User: What chemical problem does this site on the DUF1617 family protein pose?

Model: It combines helices, where nonpolar patches lie among charged side chains, with an exposed strand edge. A binder has to cover the greasy parts, accommodate the charges and supply backbone hydrogen bonds.

User: Here is the target: MRMKNEEVQHFANFLMTFELKGRESRMRTRFVKLLAERIELVGEEHKELLRQFARFNENGEPIVVEIQGQKAYDVPDRAAFNKEYFLLLNEDFVIEENEERKEMLLFIKDVILNCDKTFKGREALEYDRWCDIIEEIKYE

And the starting 70-residue minibinder: SDSLIIFVKEYTVTSPSGKEYTFSFFYDSDDDVDPDDDRELLSKGYFSFDGDSSDDSKDAFIILLERLLQ

In silico complex, binder last:
């Protein structure tokens, strides 16, 4: 199955909205941990881009401003940073459909395709996208 | 201003093993989100993990997501 890096956290968020118990909750947890592993890798790449493009002080630390009580990095070359960041977000994440993952992936497919949730607007478009992603899961 | 501003919100979570993990959440000034609305932030930004890719840290991350999505 395949999705873009920018979709991984949104998919994890969606799966965490399901009220599950027992084996179903454990299967969802195992799958979300695969997503979390990718979120970690993408997050490390994102921090590396910040180290490259953010304004730094003499100690090699980013110059942090505080705006409305929030720490922030200043990125002077917005266009160059966004170019690299959008390339990162548009990379494919591939989850291999091996025998070890069969039960978990088929459960994820079933839970999404047969969910009782109702969707409007953006949520409906996101749900359609999640369905497209899990329809690639084919064990035979 | 002329620069892109990248905000950081930090969350500290205790795992089931009792270890503390810090998760940094990044969002940019162009996203037009309420920074006090964790669910809206989750729709616009990305987490970064500080340090370790252990199963325990992933348990902590899942606990954080459950907390923020309530």
């Amino acid at each position: 199955m395949r999705m873009k890096n920018e979709e991984v956290q949104h998919f994890a968020n969606f799966l965490m909205t399901f009220e599950l118990k027992g084996r179903e909750s454990r299967m969802r947890t195992r799958f979300v941990k695969l997503l979390a592993e990718r979120i970690e890798l993408v997050g490390e790449e994102h921090k590396e881009l910040l180290r490259q493009f953010a304004r730094f002080n003499e100690n090699g630390e980013p110059i942090v401003v505080e705006i409305q009580g929030q720490k922030a990095y200043d990125v002077p070359d917005r266009a160059a940073f966004n170019k690299e960041y959008f390339l990162l977000l548009n990379e494919d994440f591939v989850i291999e459909e091996n025998e070890e993952r069969k039960e978990m992936l088929l459960f994820i497919k079933d839970v999404i395709l047969n969910c009782d949730k109702t969707f409007k607007g953006r949520e409906a478009l996101e749900y359609d996208r999640w369905c497209d992603i899990i329809e690639e899961i084919k064990y035979e | 201003s002329d620069s892109l501003i990248i905000f950081v919100k930090e969350y500290t979570v205790t795992s089931p093993s009792g270890k503390e993990y810090t998760f940094s959440f990044f969002y940019d000034s162009d996203d037009d989100v309420d920074p006090d609305d964790d669910r809206e932030l989750l729709s616009k930004g990305y987490f970064s993990f500080d340090g370790d890719s252990s199963d325990d840290s992933k348990d902590a991350f899942i606990i954080l997501l459950e907390r923020l999505l309530q």

How do they fit together?

Model: All structures and binding outcomes here come from computation, not measurement. The binder's first strand pairs with target K71, Y73 and V75, while its other strands and second helix lie against the target's helices. Each trial changes the current lead, initially this starting design.

User: The first trial is Y27→K/L69→F. Y27, in the binder's second strand, grazes target Q70, and L69, in its second helix, rests on target N13. How does this alter recognition?

Model: Predicted recognition worsens sharply, and the changes are dropped. No reliable bound arrangement emerges, so neither a new charge nor a bulkier ring can be singled out.

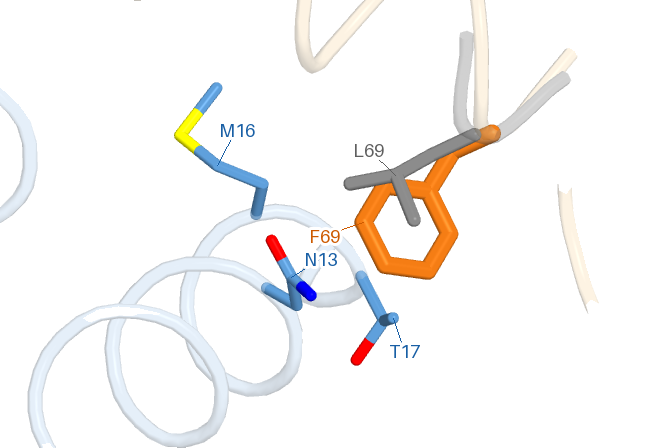
L69→F with target N13, M16 and T17; close-ups show the old side chain in gray, the new in orange and target residues in blue. The close-ups each come from a single predicted structure, whose polar contacts are dashed; the discussion ignores those that don't recur across predictions.

User: Does S43→T/K44→R, in the first helix, compromise recognition? S43 brushes target H10, and K44 sits near target R122.

Model: No, predicted recognition is unaffected, and the lead stays. Threonine makes only glancing contact, and arginine still faces a like charge, so the chemistry hardly shifts.

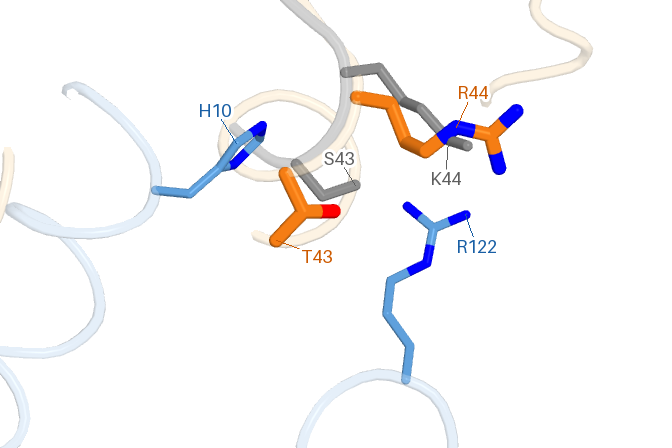
S43→T/K44→R with target H10 and R122.

User: Is I5→Y/K58→N bad news for binding? First-strand I5 touches target D74, and second-helix K58 lies across target K33, A36 and E37.

Model: Yes, predicted binding suffers, so neither is kept. Tyrosine adds target V65 and I67, but the shorter asparagine only skims lysine's partners. That lost packing may be the cost.

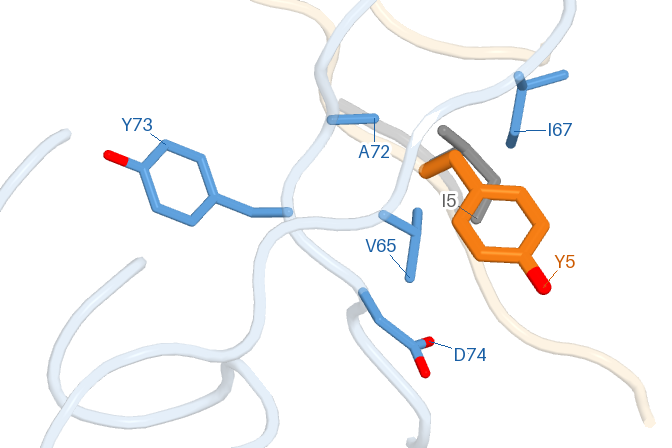
I5→Y with target V65, I67, A72, Y73 and D74.

User: What does F47→S/E66→F do to recognition? Third-strand F47 leans on target Q9, and second-helix E66 on target M16.

Model: It is predicted to deteriorate badly, and both are discarded. Serine hardly reaches target I39 and G43, and the new phenylalanine finds no lasting partner. Losing packing at both places plausibly explains it.

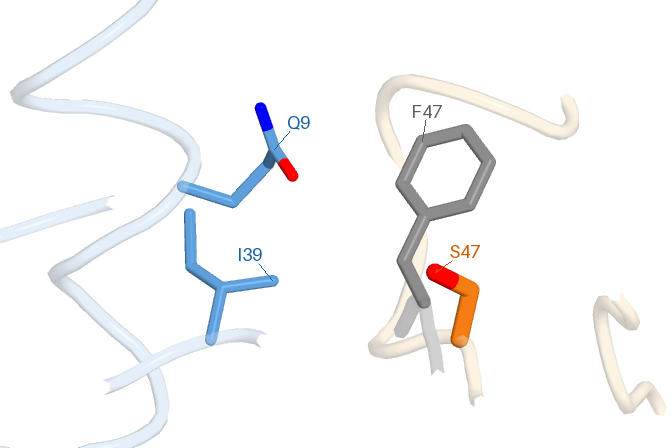
F47→S with target Q9 and I39.

User: Does D2→E/D55→L compromise recognition? Loop residue D2 grazes target P76 and R78, while second-helix D55 forms a salt bridge with target K33.

Model: No, the prediction holds level, and the lead stays. The longer E2 bridges to target R78, while L55 loses hold of the target. Gain and loss may cancel.

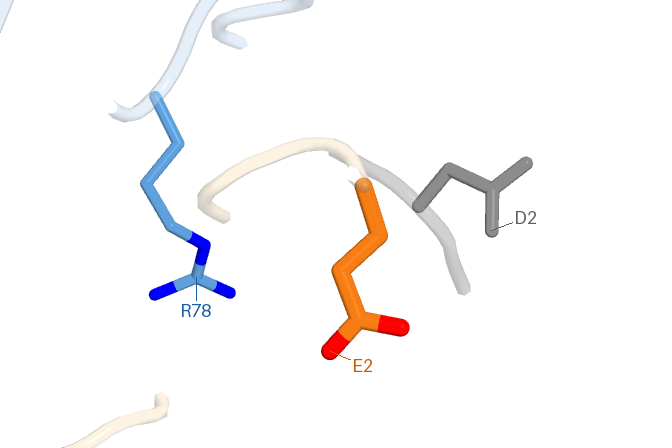
D2→E with target R78.

User: Is V8→E/F26→L bad news? V8 pairs with target K71's backbone and touches target Y73. Second-strand F26 covers target H46, K47, L50 and Y73.

Model: It's neutral news for predicted binding, and neither is adopted. E8 adds a salt bridge to target K47 and a hydrogen bond to target Y73, a residue the smaller L26 no longer reaches. This may be an even trade.

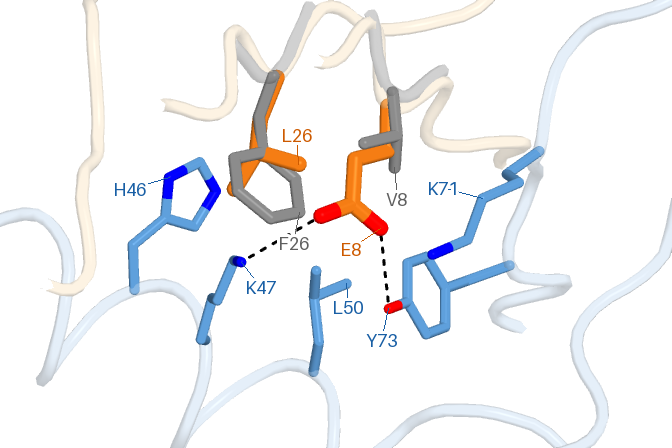
V8→E/F26→L with target H46, K47, L50, K71 and Y73.

User: How does I5→Y/V8→E alter recognition? These first-strand residues start out against target D74, and target K71 and Y73, respectively.

Model: Predicted recognition is unchanged, as is the lead. Tyrosine again reaches target V65 and I67, and glutamate hydrogen-bonds to target Y73. Tyrosine being tolerated here points toward K58→N as the earlier liability.

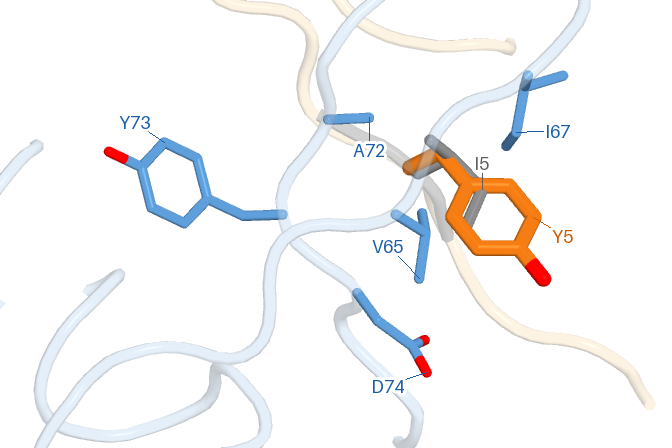
I5→Y with target V65, I67, A72, Y73 and D74.

User: Does L4→F/F7→Y compromise recognition? In the same strand, L4 sits against target R78 and F81, and F7 against target I67 and A72.

Model: No, it is computed to be about the same, so the lead stands. F4 adds side-chain contact with target V75, and Y7 keeps the same neighbours. Backbone pairing survives, which may matter more than ring details.

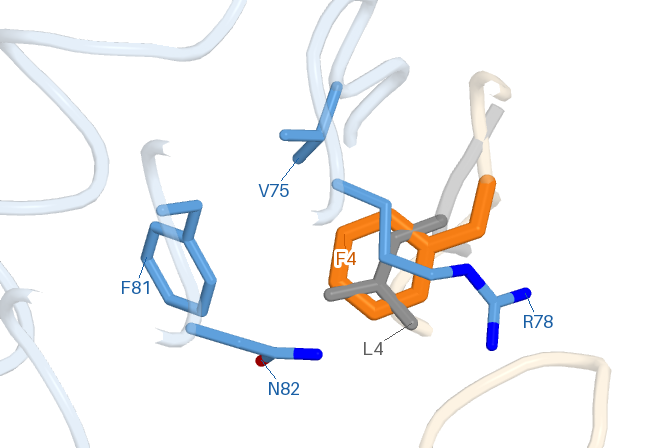
L4→F with target V75, R78, F81 and N82.

User: Is Y46→I/S53→A bad news for binding? Third-strand Y46 touches target E6, Y85 and L89, and loop residue S53 skims target E40.

Model: No, good news: predicted binding rises, and this becomes the current lead. I46 settles against target V42 and H46, A53 rests on target E40, and binder K58 gains a salt bridge to target E37. Compact nonpolar groups may seat better, though neither change is tested alone.

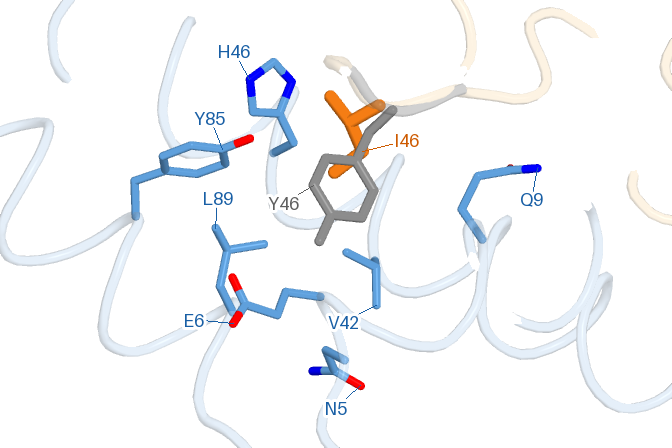
Y46→I with target N5, E6, Q9, V42, H46, Y85 and L89.

User: How does I6→E/F47→Y affect recognition? In this lead, first-strand I6 contacts target V75 and F81, and F47 still meets target Q9.

Model: Predicted recognition falls steeply, and the pair is dropped. E6 hydrogen-bonds to target H46 but lies against target L50, while Y47 adds target I39. Placing a charge in greasy surroundings is probably costly, though tyrosine's hydroxyl could contribute.

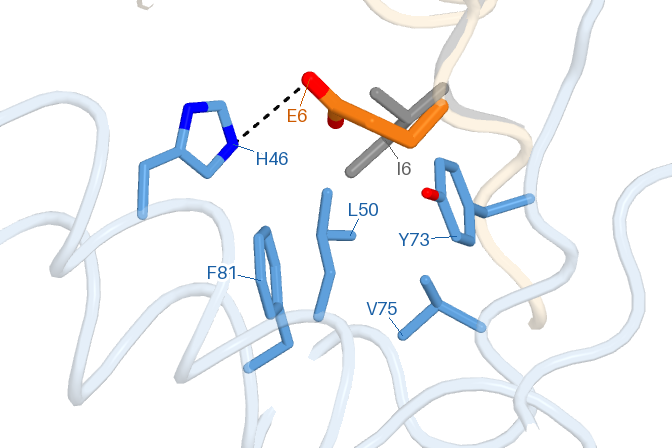
I6→E with target H46, L50, Y73, V75 and F81.

User: Does F26→Y/K58→H compromise recognition? F26 covers target H46, K47, L50 and Y73, while K58 touches target K33 and bridges to target E37.

Model: No, predicted recognition is unaffected, and the lead stays. Y26 keeps most of that patch. H58 lies against target A36 and E37 and hydrogen-bonds to target E40, perhaps standing in for lysine.

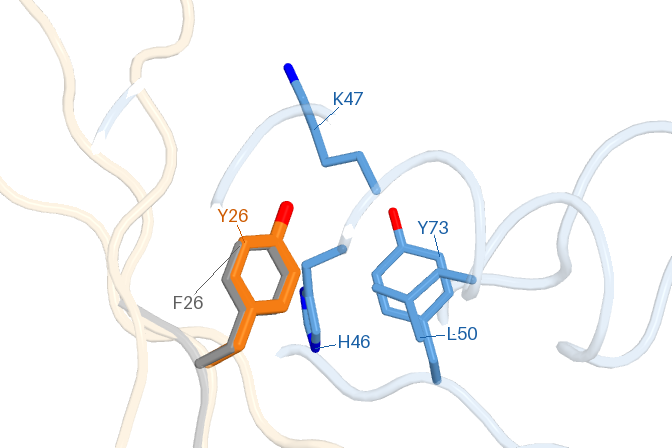
F26→Y with target H46, K47, L50 and Y73.

User: Is L42→F/K58→G bad news? First-helix L42 brushes target Q9 and N13, and K58 has its bridge to target E37.

Model: Yes, predicted binding suffers greatly, so both go. F42 makes fuller contact with those target residues, but G58 loses the bridge and nearly all packing. Glycine may also loosen the helix.

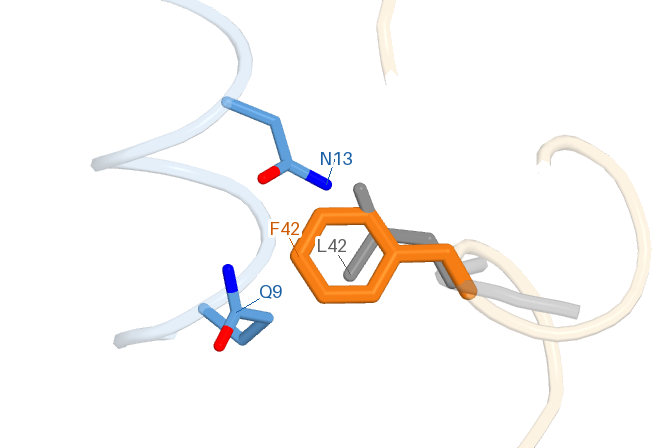
L42→F with target Q9 and N13.

User: How does D55→Q/L65→W alter recognition? On the second helix, D55 bridges to target K33 and L65 rests on target M16.

Model: The modelled recognition is much poorer, and neither is kept. Q55 loses the bridge, while tryptophan spreads over target Q9, A12, N13 and I39 instead of M16. An earlier trial tolerated losing that bridge, so the bulky ring is the likelier problem.

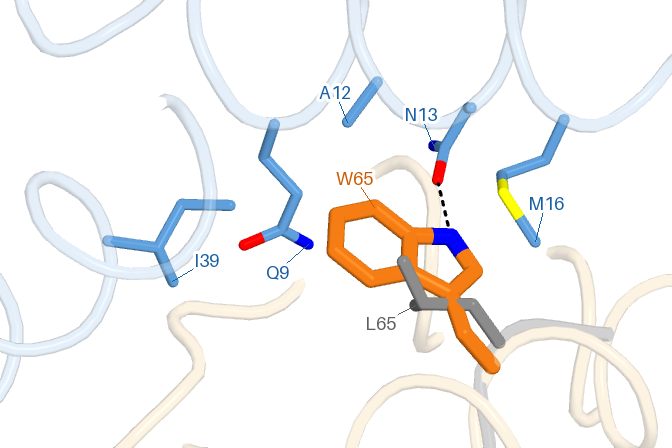
L65→W with target Q9, A12, N13, M16 and I39.

User: Does V8→E/D52→E compromise recognition? V8 lies against target K71 and Y73, while loop residue D52 has no regular partner.

Model: No, the prediction stays level, and the lead remains. E8 bridges to target K71 and hydrogen-bonds to target Y73, and E52 stays unengaged. The new bonds may only repay the cost of shedding water.

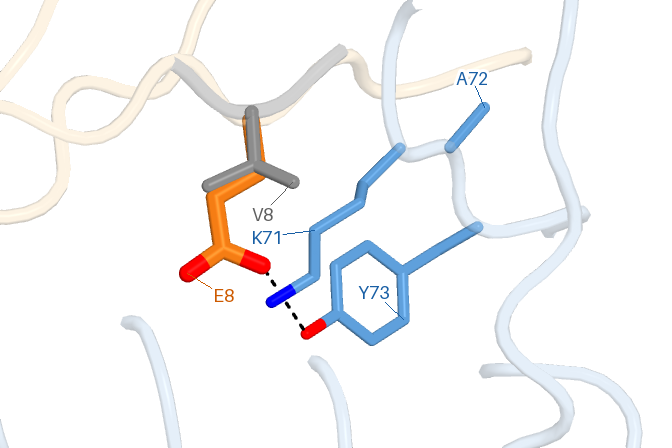
V8→E with target K71, A72 and Y73.

User: Is I6→F/F7→W bad news? I6 contacts target V75 and F81, and F7 contacts target I67, Q70 and A72.

Model: It's neutral for predicted binding, so the lead stands. F6 reaches target H46, L50, F81 and Y85, and W7 keeps the same partners. Both positions seem to accept larger hydrophobic groups without benefiting.

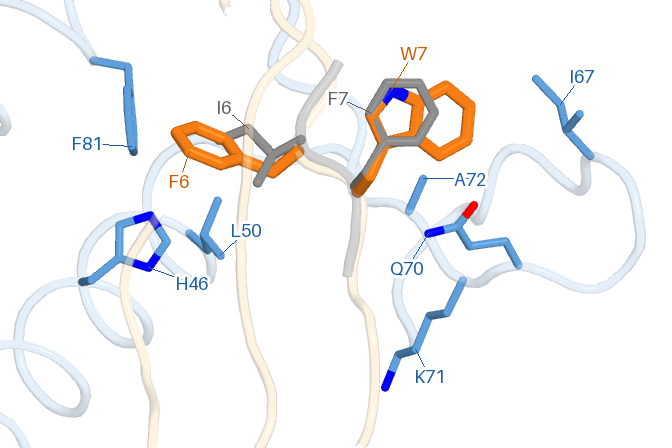
I6→F/F7→W with target H46, L50, I67, Q70, K71, A72 and F81.

User: What does D55→Y/K58→E do to recognition? The old residues form salt bridges with target K33 and E37, respectively.

Model: Predicted recognition worsens, and the changes are dropped. Y55 has no stable contact, and E58 puts negative charge beside target E37 and E40. Repulsion in place of attraction is a likely cause.

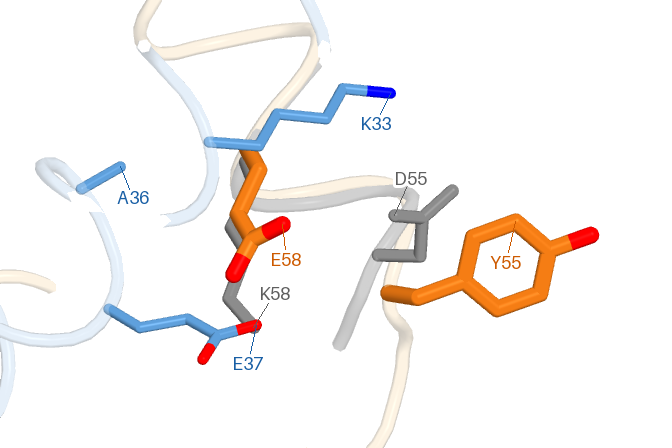
D55→Y/K58→E with target K33, A36 and E37.

User: Does D28→S/F47→L compromise recognition? Second-strand D28 makes no consistent target contact, and F47 leans on target Q9.

Model: No, predicted recognition improves, and this becomes the current lead. L47 lies against target I39, binder I46 gains target Y85, and S28 remains unengaged. Leucine may suit this nonpolar spot better than a ring, but removing D28's charge could also help.

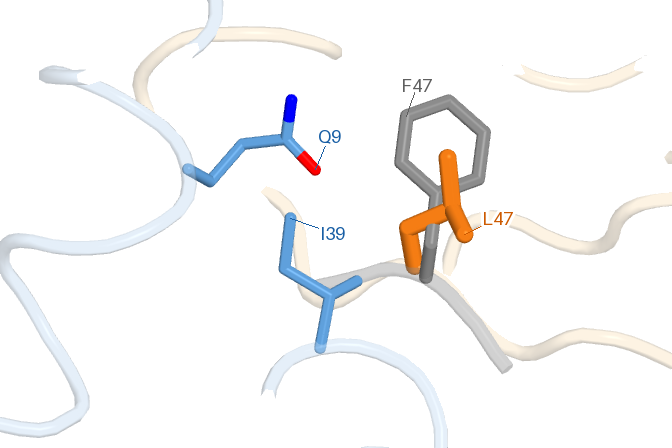
F47→L with target Q9 and I39.

User: Is I5→Y/S43→E bad news? I5 touches target D74, and S43 now has a backbone hydrogen bond with target H10.

Model: It's neutral in the predictions, and neither is adopted. Tyrosine adds target V65 and I67. E43 bridges to target R122 but also approaches target E126, so attraction and repulsion may offset.

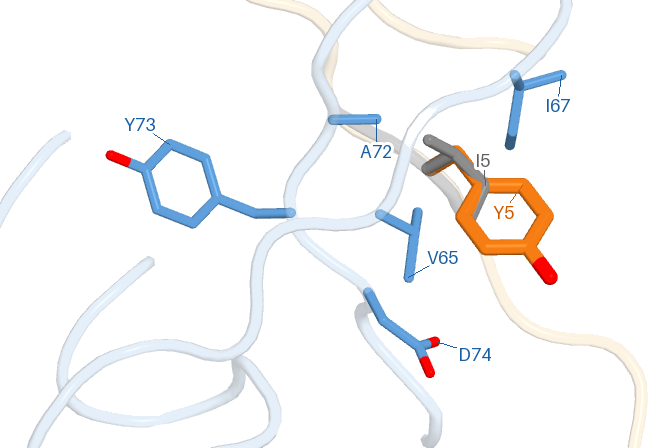
I5→Y with target V65, I67, A72, Y73 and D74.

User: How does I5→Y/V8→E alter recognition in this lead? I5 meets target D74, while V8 pairs with target K71 and touches target Y73.

Model: Predicted recognition is unchanged, and the lead stays. Tyrosine widens its contact as before. E8 hydrogen-bonds to target Y73 but loses the backbone pairing with target K71. The contacts don't explain why the balance holds.

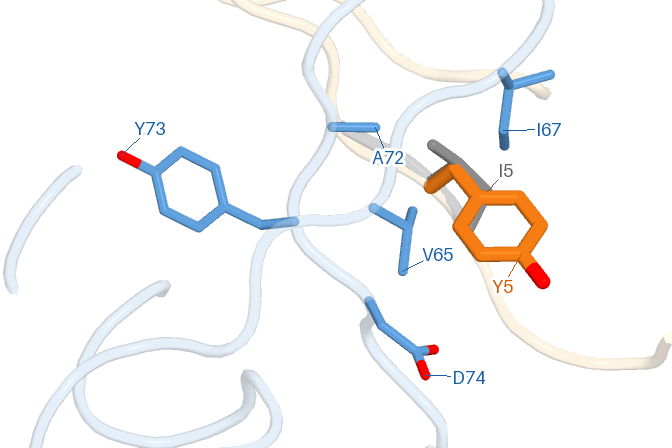
I5→Y with target V65, I67, A72, Y73 and D74.

User: Which design comes out best overall?

Model: The one carrying D28→S/Y46→I/F47→L/S53→A. It is predicted to bind far better than the start, with a confidently modelled interface.

Its sequence is: SDSLIIFVKEYTVTSPSGKEYTFSFFYSSDDDVDPDDDRELLSKGILSFDGDASDDSKDAFIILLERLLQ

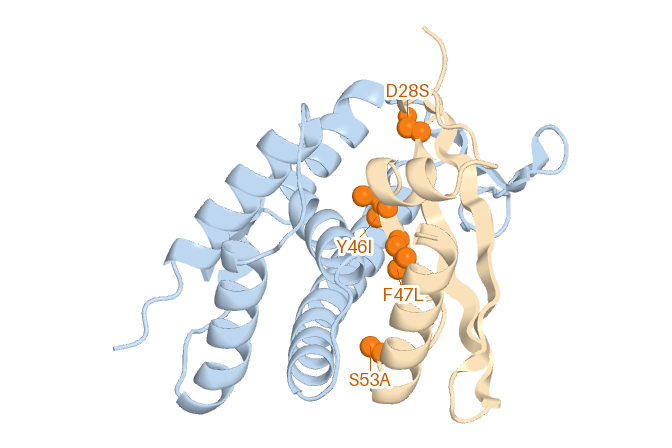
The final complex, with the target pale blue, the binder pale orange and side chains that differ from the start as orange spheres.

User: So what does this target want from a binder?

Model: The predictions favor a strand, binder L4 through V8, paired with target K71, Y73 and V75, with hydrophobic side chains at binder positions 4, 6 and 7. Binder F26 covers the patch around target L50, where leucine and tyrosine also appear tolerated.

They favor medium aliphatic residues at binder positions 46 and 47, facing target H46, Y85 and I39, accompanied by A53 and S28, although these arrived in pairs. On the second helix, binder F61, I62 and L65 cover the surface around target I39, V32 and M16. Binder position 58 seems to need reach and a positive charge or hydrogen-bond donor near target E37 and E40. Binder acids complement target K33 and R78.

Judging from paired changes, the predictions disfavor charge at binder position 6, serine or tyrosine at 47, glycine, asparagine or glutamate at 58, and tryptophan at 65. Y27→K/L69→F is also best avoided. Extra contacts alone, as at binder positions 5 and 8, bring no predicted gain.